# A nanobody against a bacterial nuclease domain, side chain by side chain

The target was a bacterial Phage-Barnase-EndoU-ColicinE5/D-RelE like nuclease 2 domain-containing protein: MAFSVNGVPIRLTRERWFHIVENHDELAGRYDDVLSTIENPDLILQGYGGALLAVRGMGRLRYLVVVYKELSSDDGFVLSAYFTRKIDRRKAIWKRSS

The starting binder was a 114-residue nanobody: QVQLVESGGGLVQVGGSLRLSCVVSGSIDDFYTFGWYRQAPGKRREMVADIDSDGETEYAGSVKGRFTISRDNAKKTSYLQMNNVKPEDTGVYYCRLLFEEFYWGQGTQVTVSS

Predicted complex (target, then binder):
């Protein structure tokens, strides 16, 4: 479980984590990176269907993106996660103060 | 509801060429990465090539110089041009989007015969 920047508890179940790794095998062994990205992102992007994308730089050419939803002030969950070279900064709705 | 449909697979002779296509249907913008992956029997699915929204590409070392990925955003389509194919290129080729949810195509079989 991780608390979002809005203080919402975001669940990542074992079954969801297995599904994520099954579809993105490069994430194997990075469970803690996924949780820490939710808690301390570099920025958050507005996604489709009310999803939020927590983003953290992972080195020169890569971002870790964690896709999650806030269902209420007391409940949320992780949908997916993946690495990418590019993010759409035009969709940023939150940015970490330097 | 985003769907991916691969086409263009089939039988090809060693040294020959084949072009695969992947069409995206559904309402999304163009800010995503197309990826092509392949899986031979008994092996893990492996990355072949990808192309991001700006047209920048990356290739697996085993296909560099032989395969070319491209995209046509107006048609929501990615192409994988496979040239000088080898027996080790045999497998099911999958298209994917690197986007918010898991989007994979059904796969298209490529069989390289000698």
């Amino acid at each position: 479980m991780a608390f979002s920047v809005n203080g919402v508890p975001i669940r990542l179940t074992r079954e969801r984590w297995f599904h994520i790794v099954e579809n993105h095998d490069e994430l194997a062994g990075r469970y803690d990176d996924v949780l820490s990205t939710i808690e301390n992102p570099d920025l958050i992007l507005q996604g489709y269907g009310g999803a939020l994308l927590a983003v953290r730089g992972m080195g020169r050419l890569r971002y870790l993106v964690v896709v999650y939803k806030e269902l209420s002030s007391d409940d949320g969950f992780v949908l997916s996660a993946y690495f990418t070279r590019k993010i759409d900064r035009r969709k940023a709705i939150w940015k970490r103060s330097s | 509801q985003v769907q991916l449909v691969e086409s263009g697979g089939g039988l090809v002779q060693v040294g020959g060429s084949l072009r695969l296509s992947c069409v995206v249907s559904g309402s999304i913008d163009d800010f995503y990465t197309f990826g092509w992956y392949r899986q031979a029997p008994g092996k893990r699915r492996e990355m072949v090539a990808d192309i991001d929204s700006d047209g920048e590409t990356e290739y697996a070392g085993s296909v560099k110089g032989r395969f070319t990925i491209s995209r046509d955003n107006a048609k929501k389509t990615s192409y994988l041009q496979m040239n000088n194919v080898k027996p080790e290129d045999t497998g099911v080729y999958y298209c994917r989007l690197l986007f918010e949810e898991f989007y994979w195509g059904q796969g298209t079989q490529v069989t390289v015969s000698s």

The site combined a basic loop bearing target R85 and K86, a strand surface around Y48 and Y82, and a polar patch at N23 and H24. Numbering runs sequentially along each chain, without an antibody scheme.

All structures were computer models, and the effects on binding were predicted from them, not measured. Each step mutated the parent sequence, meaning the best design up to that point.

## CDR1 and CDR2 around the basic loop

The first step paired F31L in CDR1 with D52I in CDR2 and was predicted to weaken binding greatly. Binder F31 had rested against target K86, I87 and D88, while D52 formed a salt bridge with target R85. The variant could not be placed reliably. Losing either the ring or the charge could have been responsible.

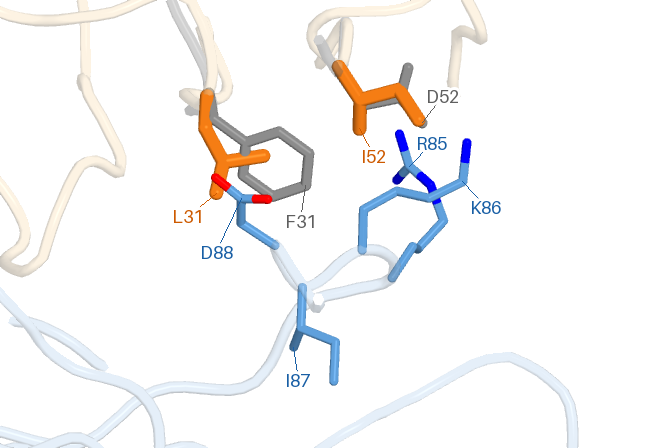
F31L and D52I overlaid on the parent pose near target R85, K86, I87 and D88, with old side chains gray, new ones orange and target residues blue. These views use one predicted model apiece and draw its polar contacts as dashes; only those that persist from model to model count as bonds in the text.

D29N, in CDR1, gave a far poorer predicted binder. The aspartate had hydrogen-bonded to target Y48 and paired with K91, despite lying near the acidic D88. No dependable pose emerged for asparagine, which is similar in shape but neutral, suggesting that the charge mattered.

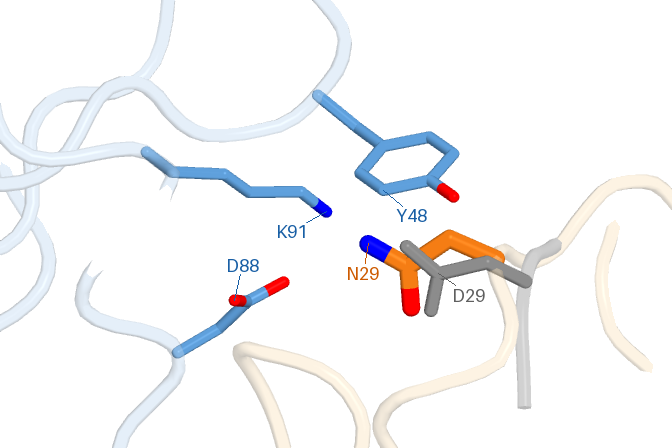
D29N overlaid on the parent pose, with target Y48, D88 and K91.

D50E, in CDR2, left predicted binding about the same. The longer acid kept the salt bridge to target R85, although binder D52 and E56 lost their bonds to that arginine. The mutation was not kept.

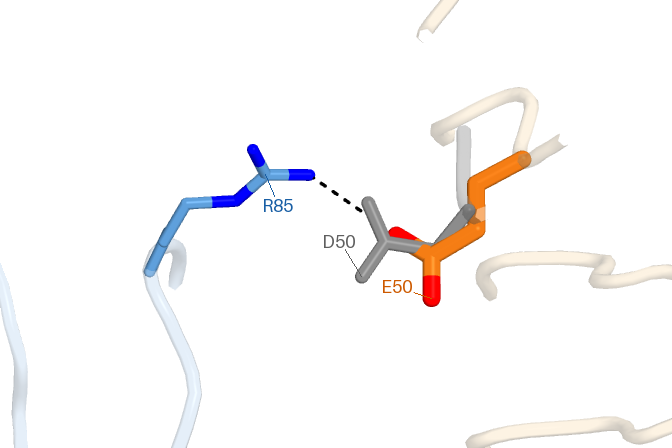
D50E beside target R85.

With I28F in CDR1, predicted binding again hardly moved. Both side chains only grazed target Y48, so the larger ring apparently found little to grip. The parent sequence stayed as it was.

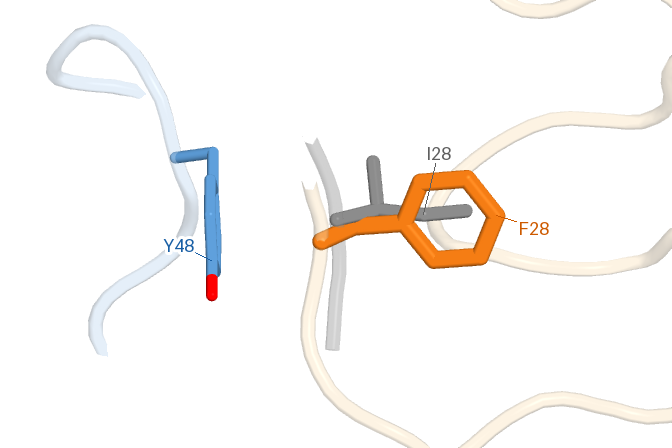
I28F near target Y48.

## CDR3 on the tyrosines and the polar patch

F99L was predicted to impair binding. Binder F99 had lain against target Y48, with its backbone hydrogen-bonded to Y82. The leucine variant had no convincing pose, so hydrophobicity alone may not replace a flat ring against the tyrosine.

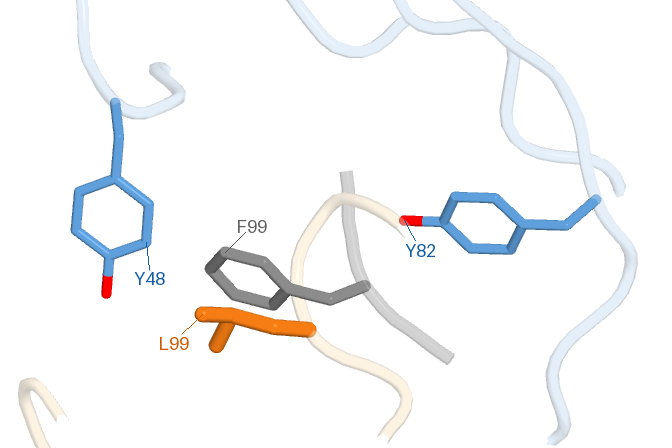
F99L with target Y48 and Y82.

Together, D52Q in CDR2 and F102N in CDR3 were predicted to destabilize the complex severely. They removed a charge paired with target R85 and a ring that touched H19, I20, N23, H24 and S80. Neutral amides would poorly imitate either, but the new pose was uncertain and the two effects could not be separated.

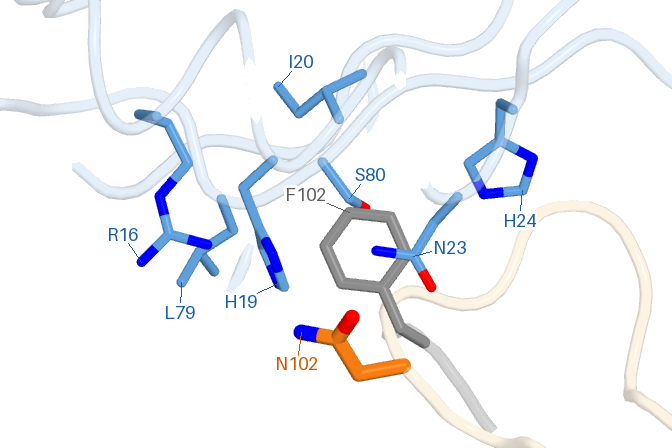
F102N overlaid on the parent pose, with target H19, I20, N23, H24 and S80.

## Around target T84 and K86

T33E, in CDR1, was predicted to strengthen binding. Threonine had made no consistent target contact, whereas glutamate reached far enough to hydrogen-bond to target T84, bringing another acid toward the basic loop. Binder F102 also gained contact with target Y82. These gains apparently outweighed the loss of hydrogen bonds from binder R96 and F99 and of L98's contact with target T84. T33E entered the parent sequence.

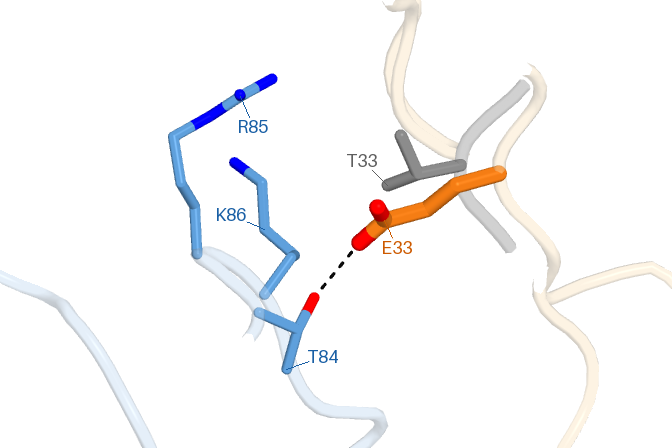
T33E with target T84, R85 and K86.

Next came E56D in CDR2 with E101G in CDR3, a pair predicted to improve binding. Binder position 56, by now salt-bridged to target K86, kept that bridge with the shorter acid. Position 101 only skimmed the surface around target S80 and Y82, before and after. Glycine may have let CDR3 settle more easily, but the contacts did not explain the gain or assign it to either mutation. Both were carried forward.

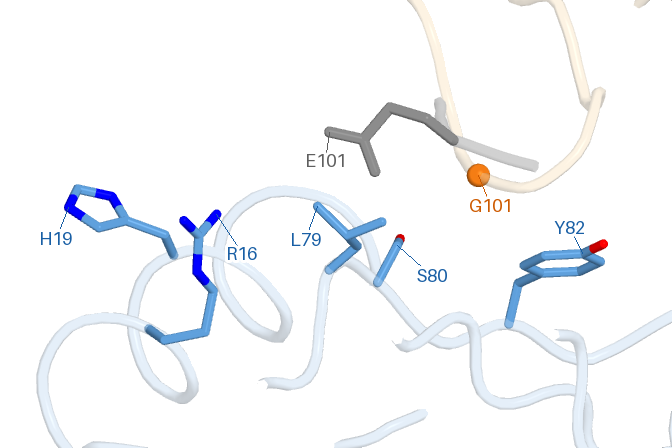
E101G near target L79, S80 and Y82.

D56G made little difference to predicted binding and was not retained. The bridge to target K86 disappeared, while binder D30 gained one with target R90. That new pairing, or the other CDR2 acids, may have covered the loss.

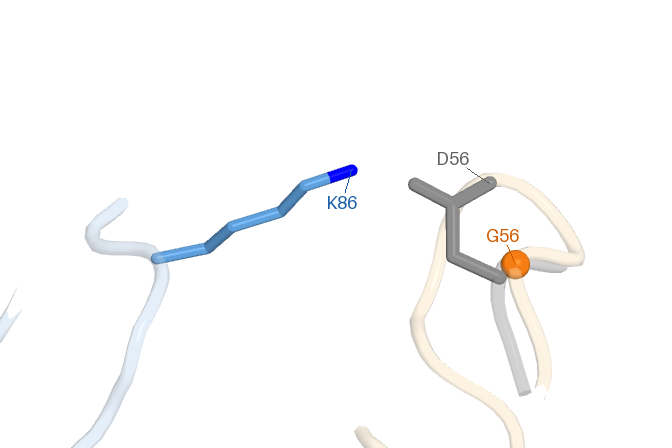
D56G beside target K86.

## Target Y48 and the stretch from K86 to K91

Reversing a CDR3 charge with E100K was predicted to diminish binding sharply. Glutamate had fitted against target G47, Y48 and L53, hydrogen-bonded to the Y48 backbone and formed a salt bridge with K91. The variant had no reliable pose. Lysine cannot accept that hydrogen bond and would probably repel K91.

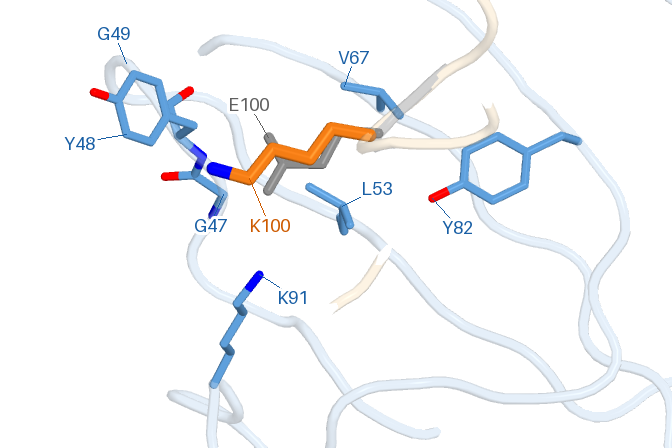
E100K overlaid on the parent pose, with target G47, Y48, L53 and K91.

The double mutation E100G and F102G produced a much poorer predicted binder. The glutamate's network was gone, as was the ring's contact with target H24, and both glycines merely brushed the surface. Binder S27 also lost its contact with target Y48. Lost packing and a floppier CDR3 could both have contributed, with each mutation's share unknown.

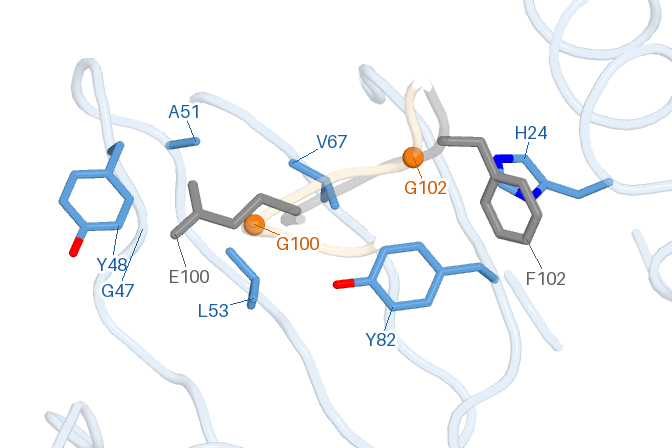
E100G and F102G with target H24, Y48, L53, V67 and Y82.

F31R, in CDR1, was predicted to destabilize the complex greatly. Arginine gained a salt bridge with target D88, but gave up the ring's packing along K86, I87 and D88 and sat near the positive R90. Binder E100 also lost its bridge to target K91. One new charge pair seemed a poor trade for a well-seated ring.

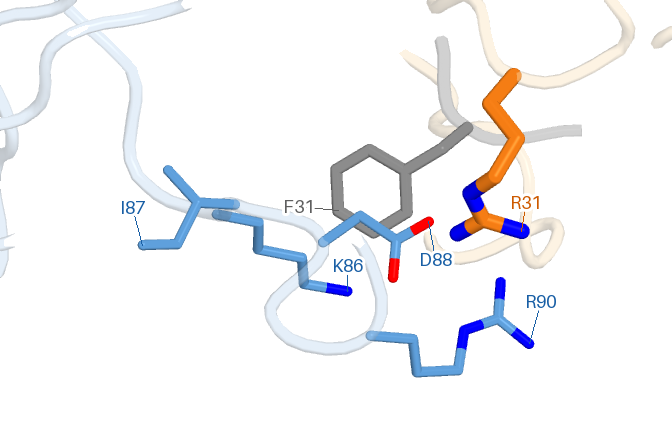
F31R with target K86, I87, D88 and R90.

## The neighbors of target R85

Shortening a CDR2 acid with E58D had no clear effect on predicted binding. Glutamate had lain along target R85 and bridged to it, while aspartate made no lasting contact. Binder D52 lost its bridge to R85 too, so the remaining acids may have sufficed. The parent sequence kept E58.

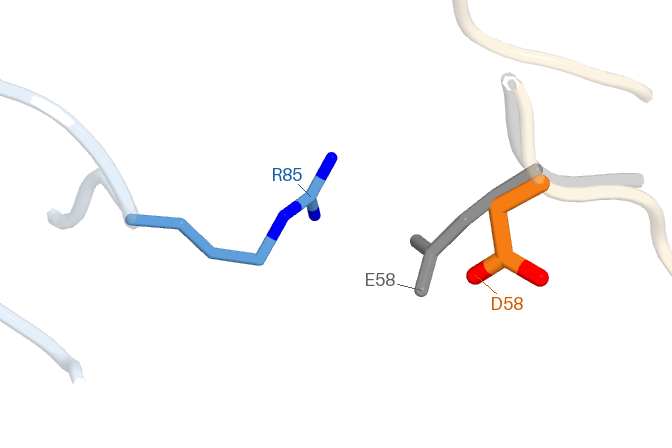
E58D near target R85.

Combining F31L with D52Y was predicted to impair binding badly. Binder D52 had been bridging both target R85 and K86, and F31 had covered the adjoining stretch of loop. As with the earlier pairing of F31L and D52I, no trustworthy pose was found. Tyrosine did not rescue the combination, though neither mutation could be blamed alone.

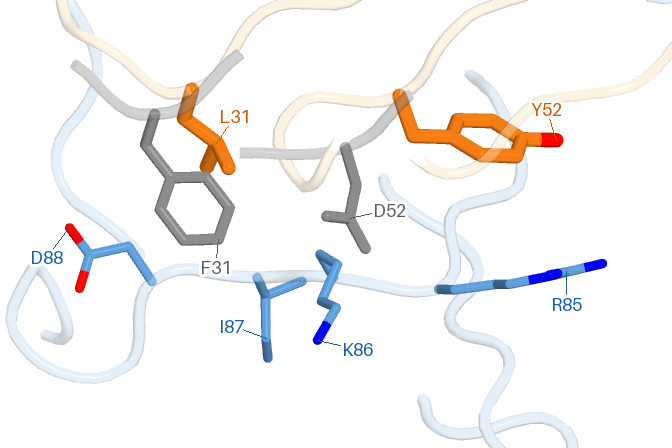
F31L and D52Y with target R85, K86, I87 and D88.

## Hydrophobic side chains in CDR3 and CDR1

F102W was roughly neutral for predicted binding. Tryptophan preserved the contact with target H24 and added Y82, while binder E58 packed less against target R85. The site seemed to have room for a larger ring without rewarding it, and F102 stayed.

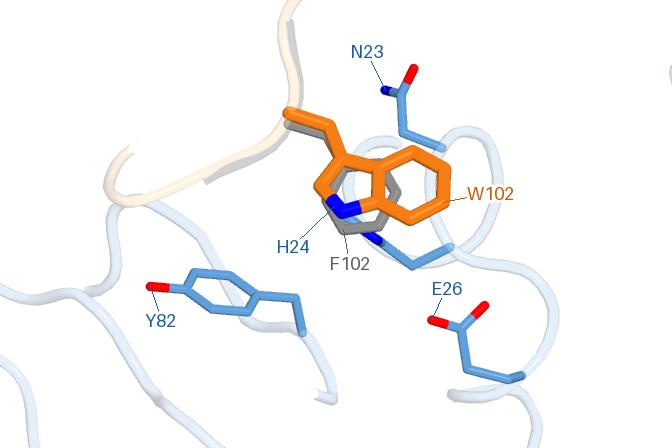
F102W with target N23, H24 and Y82.

Nearby, L98F was predicted to weaken binding drastically. Leucine had nestled against target Y82, and the variant could not be positioned with confidence. The rigid, larger ring may have crowded that spot.

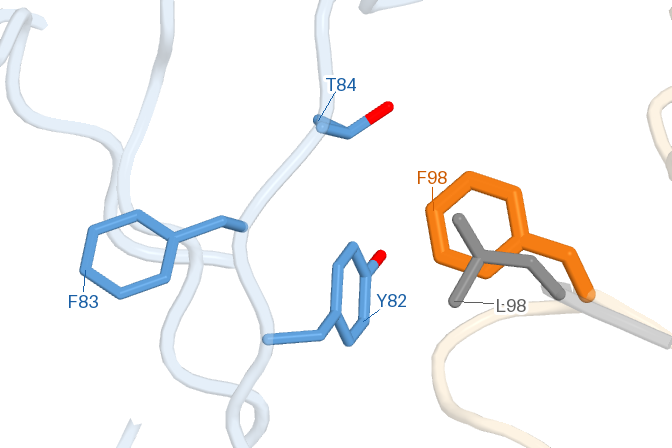
L98F with target Y82, F83 and T84.

F34I, in CDR1, was predicted to boost binding and joined the parent sequence. Neither residue made a steady target contact, so the contacts offered no explanation. An indirect effect on the loop carrying binder F31 and E33 was one possibility.

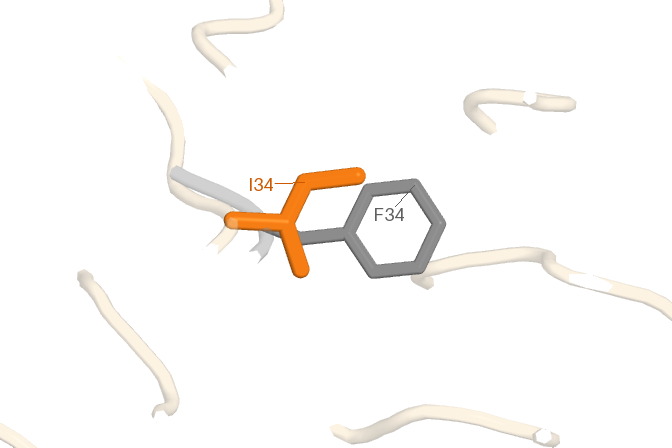
F34I, with no target residue close enough to be drawn.

## The whole interface

The best design carried T33E, F34I, E56D and E101G, and was a far better predicted binder than the start, with a confidently modelled interface: QVQLVESGGGLVQVGGSLRLSCVVSGSIDDFYEIGWYRQAPGKRREMVADIDSDGDTEYAGSVKGRFTISRDNAKKTSYLQMNNVKPEDTGVYYCRLLFEGFYWGQGTQVTVSS

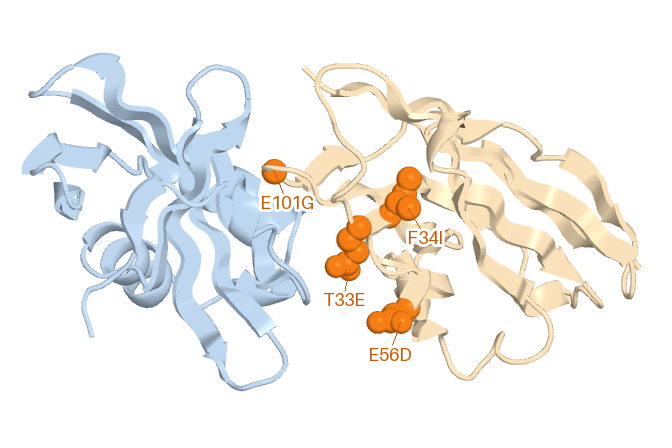
The final complex, with the target pale blue, the binder pale orange and the mutated side chains as orange spheres.

The predictions favor an acidic face against the target's basic loop. In the final model, binder E33, D50, D52 and E58 paired with target R85, and binder D52, D54 and D56 with K86, while E33 also hydrogen-bonded to target T84. Individual bridges from positions 56 and 58 appeared dispensable. Two acids outside this cluster looked less forgiving: binder D29 facing target K91, and E100 against the target's Y48 backbone.

For packing, the models favor aromatic rings at binder 31, along target K86 to D88, and at binder 99, against Y48. They prefer leucine to phenylalanine at binder 98 beside target Y82, and accept phenylalanine or tryptophan at 102 beside H24. Away from direct contact, they favor isoleucine at 34.

The changes to avoid, by these predictions, are neutralizing binder D29, reversing the charge of E100, replacing the rings at 31 or 99, and adding a ring at 98. Removing D52 or the ring at 102 also looks risky, although each was tried only alongside another mutation.